# Designing a nanobody against NrdH-redoxin

The most distinctive residue at this site is a tyrosine, which sits just after a proline in the Cys-Pro-Tyr-Cys motif of bacterial NrdH-redoxin. The binder is a 118-residue nanobody. Nothing here is measured, and every structure and outcome is a prediction.

Target sequence: MDLKLYVGPTCPYCMMVKQFIQKSGRTDVQFLDIVEDEENLKTLVEVGGRQQVPCLFVDGKPMYESRDIIRWLEANPQK

Starting nanobody: QVQLQESGGGLVQAGGSLRLSCAASGYTSSDVPYGWYRQAPGKEREFVAAIFPGGEILYADSVKGRFTISRDNAKNTVYLQMNSLKPEDTAVYYCAALVDRPYIEFYWGQGTQVTVSS

Predicted structure:
């Protein structure tokens, strides 16, 4: 399963998701910063459809909203 | 435009307390998060605390239990109460506001220096 979380470097909603991931101990989520690398921003807009963070891509499919992302991660622990 | 002005920084001995204030002026909204960030010399700016619309609060693990963020909407002011200060808390502290939910843009204050001596 490919998990890519698109984030901004100082976004508080992104920090909410990052802290959840840290506390869960999972290691299978790749973080992609859209300010540090403009290619990440380009992909977020082209594939996700809007310039909004955080956005979790699950096998290439975008999921927005920090609380929906957290709910999904809770339901789908690292195997 | 939102303008943010921090105050309350200074020099304090380890174990001491400081209270930082962030006065917001211009267009302000309770619909956006406000946060505190800090940057020590030679390090990247790091998250400290945030208060979200509706009152939810988030802390960095390194400050949880020692720092308290709060907001007074009547005064358009966000506070950071810092207790049990340690030398590693030494940094420039910045207040930030996220002005639009889908954007990554923030308004930042100028920063206030906090120095914790051992």
């Amino acid at each position: 399963m490919d998990l890519k979380l698109y984030v901004g470097p100082t976004c508080p909603y992104c920090m909410m998701v990052k802290q959840f991931i840290q506390k869960s101990g999972r290691t299978d989520v790749q973080f992609l910063d859209i300010v540090e690398d403009e290619e990440n921003l380009k992909t977020l807009v082209e594939v996700g459809g809007r310039q909004q963070v955080p956005c979790l891509f699950v096998d290439g499919k975008p999921m927005y909203e920090s609380r929906d992302i957290i709910r999904w991660l809770e339901a789908n622990p690292q195997k | 435009q939102v303008q943010l002005q921090e105050s309350g920084g200074g020099l304090v001995q380890a174990g001491g307390s400081l209270r930082l204030s962030c006065a917001a002026s211009g267009y302000t909204s309770s619909d956006v998060p406000y946060g505190w960030y800090r940057q020590a010399p030679g390090k990247e700016r790091e998250f400290v605390a945030a208060i979200f619309p509706g009152g939810e609060i988030l802390y960095a693990d390194s400050v949880k239990g020692r720092f308290t963020i709060s907001r007074d909407n009547a005064k358009n002011t966000v506070y950071l109460q810092m207790n049990s200060l340690k030398p590693e808390d030494t940094a420039v502290y910045y207040c930030a506001a996220l002005v639009d939910r889908p954007y990554i843009e923030f308004y930042w204050g100028q920063g206030t220096q906090v120095t914790v001596s051992s």

Numbering is sequential along each chain and follows no antibody scheme. The target presents P12, Y13, M15, M16, Q19, Q22 and R67 on helices, and T10, C11, Q51 to P54 and E65 on loops. Each round is compared with the parent sequence, meaning the best design so far, and all substitutions are in the binder.

## Round 1: F106→M

Assessed in the model, F106→M far outperforms the starting sequence and is carried forward. In CDR3, F106 lies against target T10, C11 and P12, whereas methionine touches only P12. The salt bridge from binder R101 to target E65 also disappears. A flexible side chain may fit here more easily than a rigid ring, but the contacts alone don't explain the gain.

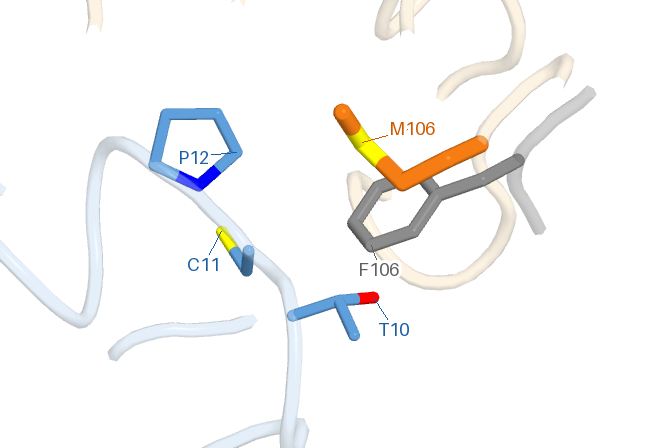
F106→M beside target T10, C11 and P12, with the old side chain gray, the new one orange and target residues blue. Here and below, any dashes link polar atoms that lie close in one sampled model; the text follows the consensus of the predictions, so the two can differ.

## Round 2: F52→I/L58→Q/Y59→L/M106→D

For F52→I/L58→Q/Y59→L/M106→D, the model expects binding to fall sharply, and it finds no reliable pose. In the parent, CDR2's F52 covers target P12, Y13 and M16, while L58 meets M15, M16 and Q19. Binder Y59 hydrogen-bonds to target Q19 through its backbone, and M106 touches P12. Losing a ring and adding polar groups probably suits this greasy surface poorly, though no single substitution can be blamed.

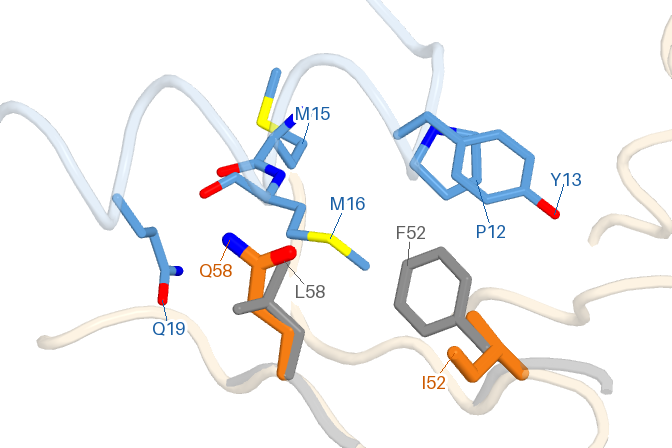
F52→I and L58→Q laid onto the earlier pose, with target P12, Y13, M15, M16 and Q19.

## Round 3: S29→V

The S29→V variant's predicted binding parallels the parent's, so the parent stays. Neither serine nor valine makes a lasting target contact from this CDR1 position, which fits the lack of effect.

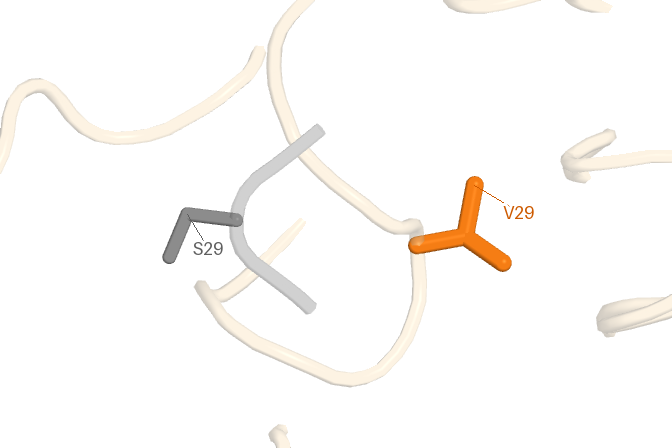
S29→V with the old binder laid onto the new pose and no target residue close enough to draw.

## Round 4: Y59→N

In the modelled complex, Y59→N is roughly affinity-neutral and is not kept. Both residues make the same hydrogen bond to target Q19. It comes from the binder's backbone, which is presumably why the ring is dispensable.

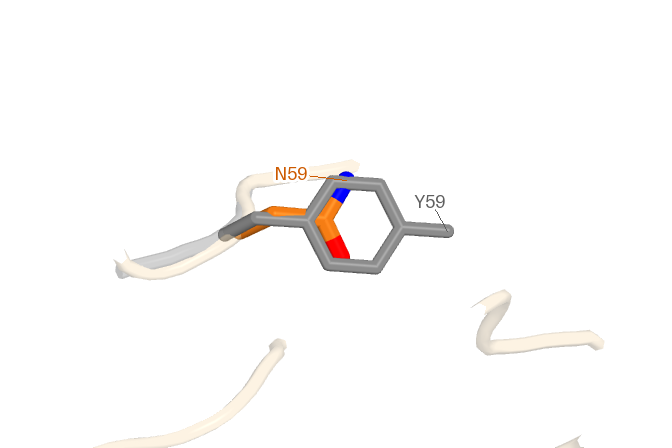
Y59→N, with no target residue near enough to draw.

## Round 5: L58→Y

Put to the model, L58→Y badly underperforms the parent and cannot be placed with confidence. Leucine sits against M15, M16 and Q19 on the target helix. Tyrosine is longer, more rigid and tipped with a hydroxyl, so the likely reading is that this spot needs a compact aliphatic shape.

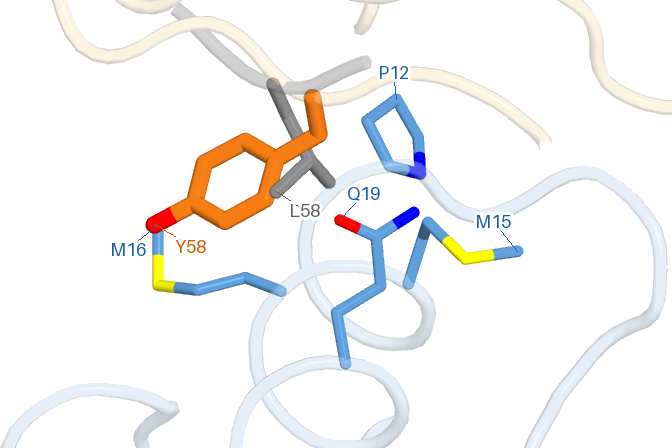
L58→Y with target P12, M15, M16 and Q19.

## Round 6: A50→G

For A50→G, binding is expected to drop steeply. This CDR2 alanine only grazes target P12, and glycine has no stable contact. That is a small loss for so large an effect. Removing the methyl may leave a cavity or loosen the strand leading to binder F52.

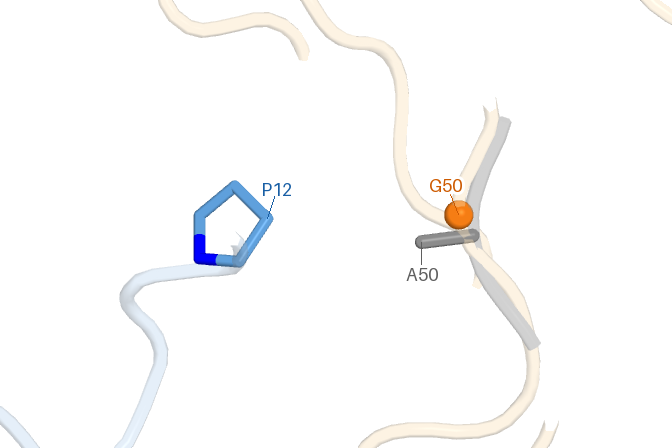
A50→G next to target P12.

## Round 7: P33→Q/F52→Y/Y59→I/L98→N

The P33→Q/F52→Y/Y59→I/L98→N variant's computed binding falls far short of the parent's, with no dependable pose. Binder P33 (CDR1), F52 and L98 (CDR3) all rest on target Y13 in the parent, and the first two also meet P12. All three become more polar, and burying amides or a hydroxyl without partners is costly. That is a plausible cause, but it can't be separated from the change at 59.

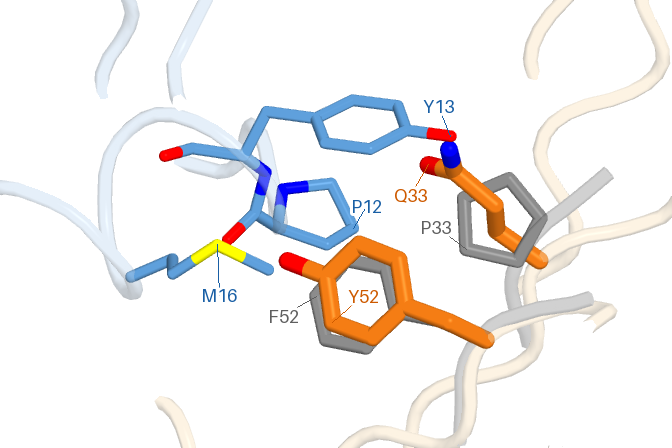
F52→Y and P33→Q laid onto the earlier pose, with target P12, Y13 and M16.

## Round 8: P33→L/P53→N/Y59→R/P102→L

P33→L/P53→N/Y59→R/P102→L is predicted to be strongly affinity-reducing, and its pose is unresolved. Besides changing 59, it removes three binder prolines. P33 contacts target P12 and Y13, P53 brushes Y13, and P102 makes a backbone-to-backbone hydrogen bond with target V53. Proline restricts the backbone, so all three CDRs may lose some of their shape.

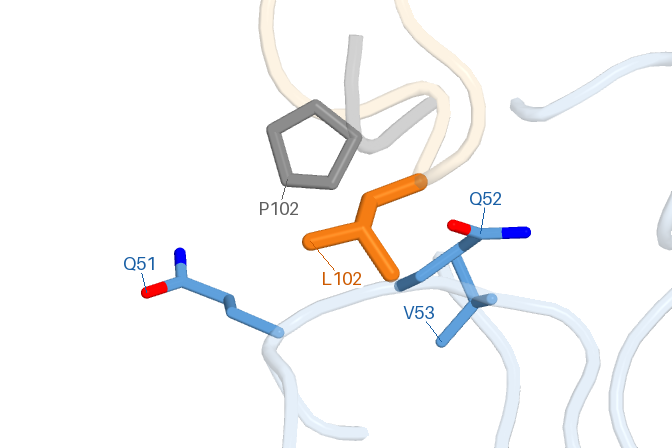
P102→L laid onto the earlier pose, with target Q51, Q52 and V53.

## Round 9: G54→D

On assessment, G54→D outperforms the parent in predicted binding and joins M106 in the new parent sequence. Glycine makes no consistent contact from this CDR2 position, while aspartate forms a salt bridge with target R67. The bridge from binder R101 to target E65 also returns. The gain probably comes from matching charges beside the hydrophobic patch.

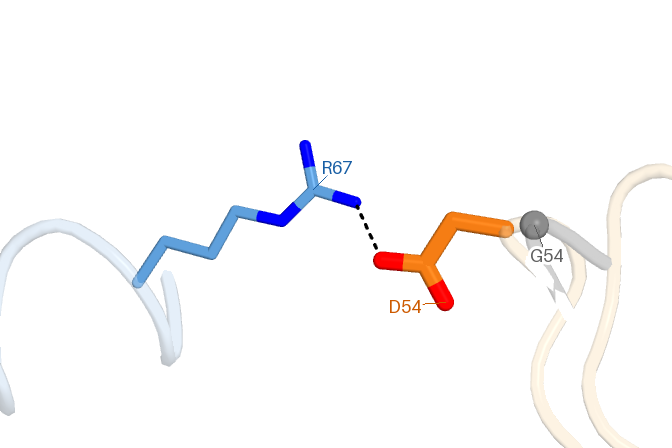
G54→D with target R67.

## Round 10: D31→S/P33→M/L98→R/P102→L

With D31→S/P33→M/L98→R/P102→L, the model expects much weaker binding and settles on no clear pose. In the parent, binder D31 skims target Y13, P33 meets P12 and Y13, and L98 lies on C11, P12 and Y13. Binder P102 touches target Q52 and bonds to V53. A charge at the nonpolar 98 site and the loss of two prolines are both reasonable suspects.

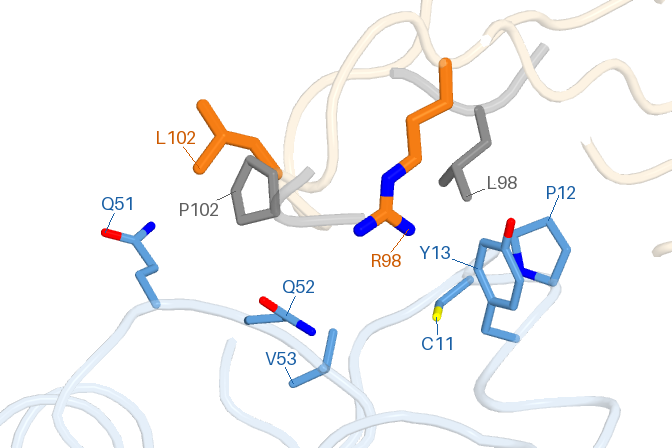
L98→R and P102→L with target C11, P12, Y13, Q51, Q52 and V53.

## Round 11: A50→P/Y59→F/L98→T/I104→L

The A50→P/Y59→F/L98→T/I104→L variant's modelled binding is far below the parent's. Binder F59 keeps the backbone bond to target Q19, and L104 meets I34 and Q51 just as isoleucine does. Binder P50 now presses on target P12, and framework F47 gains T10, C11 and P12.

However, T98 only grazes P12 where leucine covers C11, P12 and Y13, and binder M106 loses P12. The added contacts apparently don't make up for this rearrangement around the motif, though the cause isn't isolated.

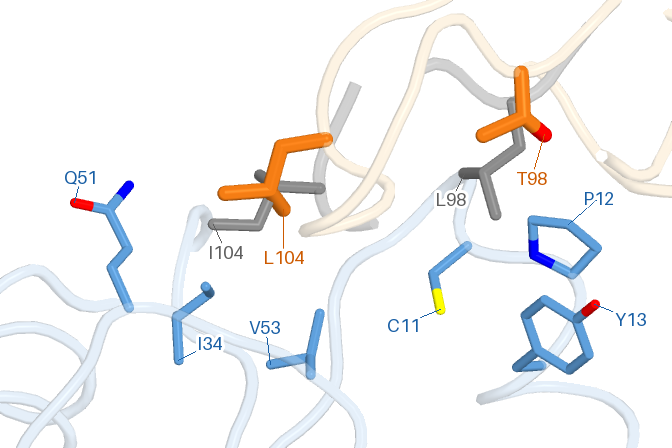
I104→L and L98→T with target C11, P12, Y13, I34, Q51 and V53.

## Round 12: P33→L/E56→L/L58→H/Y103→W

By prediction, P33→L/E56→L/L58→H/Y103→W reduces affinity greatly and leaves the pose uncertain. In the parent, binder P33 and Y103 both touch target Y13, E56 lightly contacts M16, and L58 sits on M15, M16 and Q19. Histidine puts a polar ring at 58, echoing round 5, but the other three substitutions could also contribute.

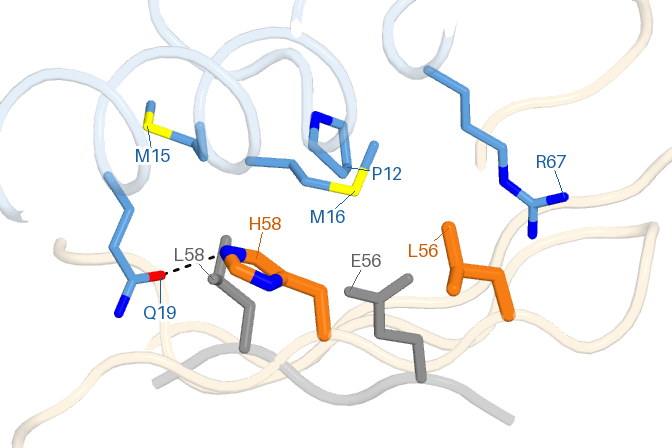
L58→H and E56→L with target P12, M15, M16, Q19 and R67.

## Round 13: D100→R

Assessed alone, D100→R is predicted to underperform the parent. Neither residue holds a target contact from this CDR3 position. In the framework, binder D61 gains a hydrogen bond to target Q22, while binder K64 comes close to target K23. That pairing of like charges may hurt, but the contacts give no clear explanation.

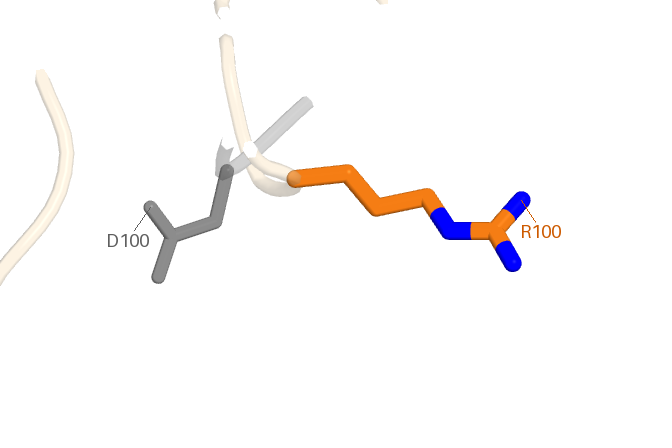
D100→R, with no target residue within drawing range.

## Round 14: I104→Q

For I104→Q, the model expects binding to fall. Isoleucine lies against target I34 and Q51. Glutamine moves to C11 and V53 and hydrogen-bonds to the V53 backbone. Meanwhile binder P102 loses both its own bond to V53 and its contact with Q52. In this parent, the variant seems to swap one hydrogen bond for another while giving up packing.

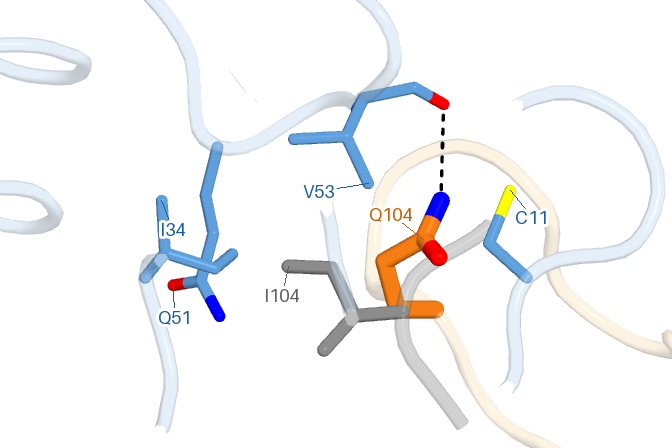
I104→Q with target C11, I34, Q51 and V53.

## Round 15: Y103→I

The Y103→I variant's predicted binding trails the parent's. Tyrosine rests on target Y13, whereas isoleucine only brushes Q51. Binder P102 again loses its hold on target Q52 and V53, which suggests that the ring helps position CDR3.

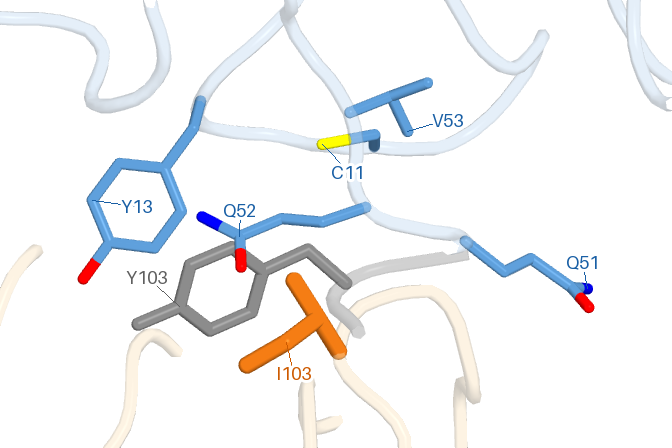
Y103→I with target C11, Y13, Q51, Q52 and V53.

## Round 16: S29→V/D100→R/I104→Q/E105→R

In the computed complex, S29→V/D100→R/I104→Q/E105→R is affinity-enhancing and becomes the parent. Unlike the aspartate it replaces, binder R100 reaches the target. It lies on Y13 and Q52, hydrogen-bonds to the V53 backbone and forms a salt bridge with E65, which binder R101 gives up. Binder Q104 leaves target I34 and Q51 for Q52 and V53, also bonding to the V53 backbone.

Positions 29 and 105 make no lasting contact before or after. Binder P33 loses target P12, and P102 loses Q52.

D100→R and I104→Q each weaken predicted binding when made alone in the same parent, so their effects depend on context. CDR3 may rearrange when the substitutions come together. E105→R is never tested alone, and no one substitution can take the credit.

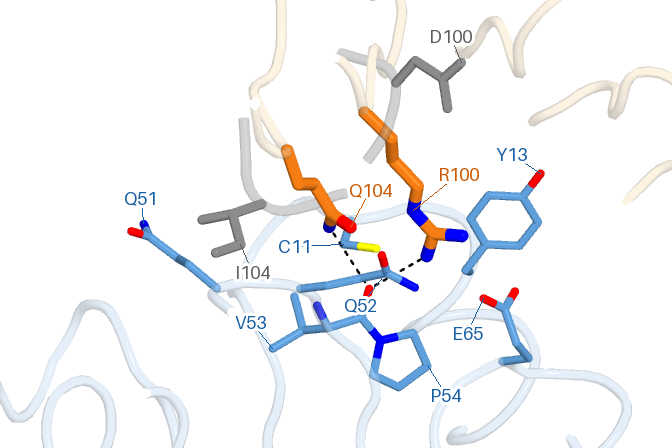
I104→Q and D100→R with the old binder laid onto the new pose, showing target C11, Y13, Q51, Q52, V53, P54 and E65.

## The resulting design

The best design overall carries S29→V/G54→D/D100→R/I104→Q/E105→R/F106→M. It is predicted to bind far better than the start, and its interface is modelled with confidence.

Final nanobody: QVQLQESGGGLVQAGGSLRLSCAASGYTVSDVPYGWYRQAPGKEREFVAAIFPDGEILYADSVKGRFTISRDNAKNTVYLQMNSLKPEDTAVYYCAALVRRPYQRMYWGQGTQVTVSS

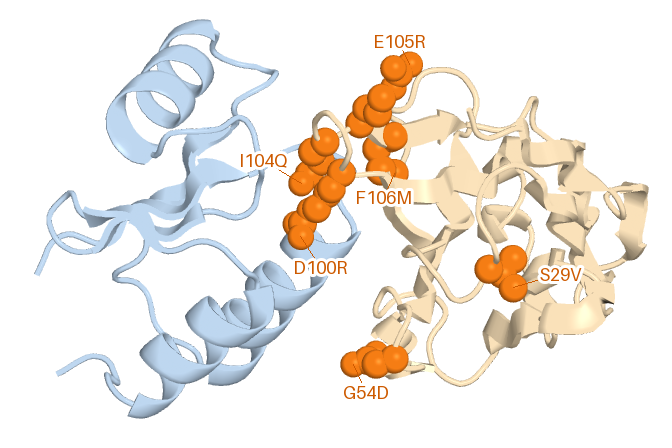
The whole final complex, with the target pale blue, the binder pale orange and side chains that differ from the start as orange spheres.

## What this target wants

The predictions favor nonpolar cover over target P12, Y13, M15 and M16, supplied by binder P33, F47, F52, L58 and L98. Single substitutions support leucine over tyrosine at 58, alanine over glycine at 50, tyrosine over isoleucine at 103 and methionine over phenylalanine at 106. Framework Y37 and W108 hold target T10, while 59 uses its backbone to bond to Q19 and tolerates asparagine.

Around that patch, the model favors complementary charges and hydrogen bonds. Acidic D54 and E56 pair with target R67. R100 pairs with target E65 and joins Q104 in bonding to the V53 backbone, but these two are favored only within the round 16 combination.

The predictions argue against a ring at 58 and against disturbing CDR3's bond to V53 without enough in return. Polar replacements in the hydrophobic patch and removal of the loop prolines also look risky, although that evidence comes only from combined substitutions.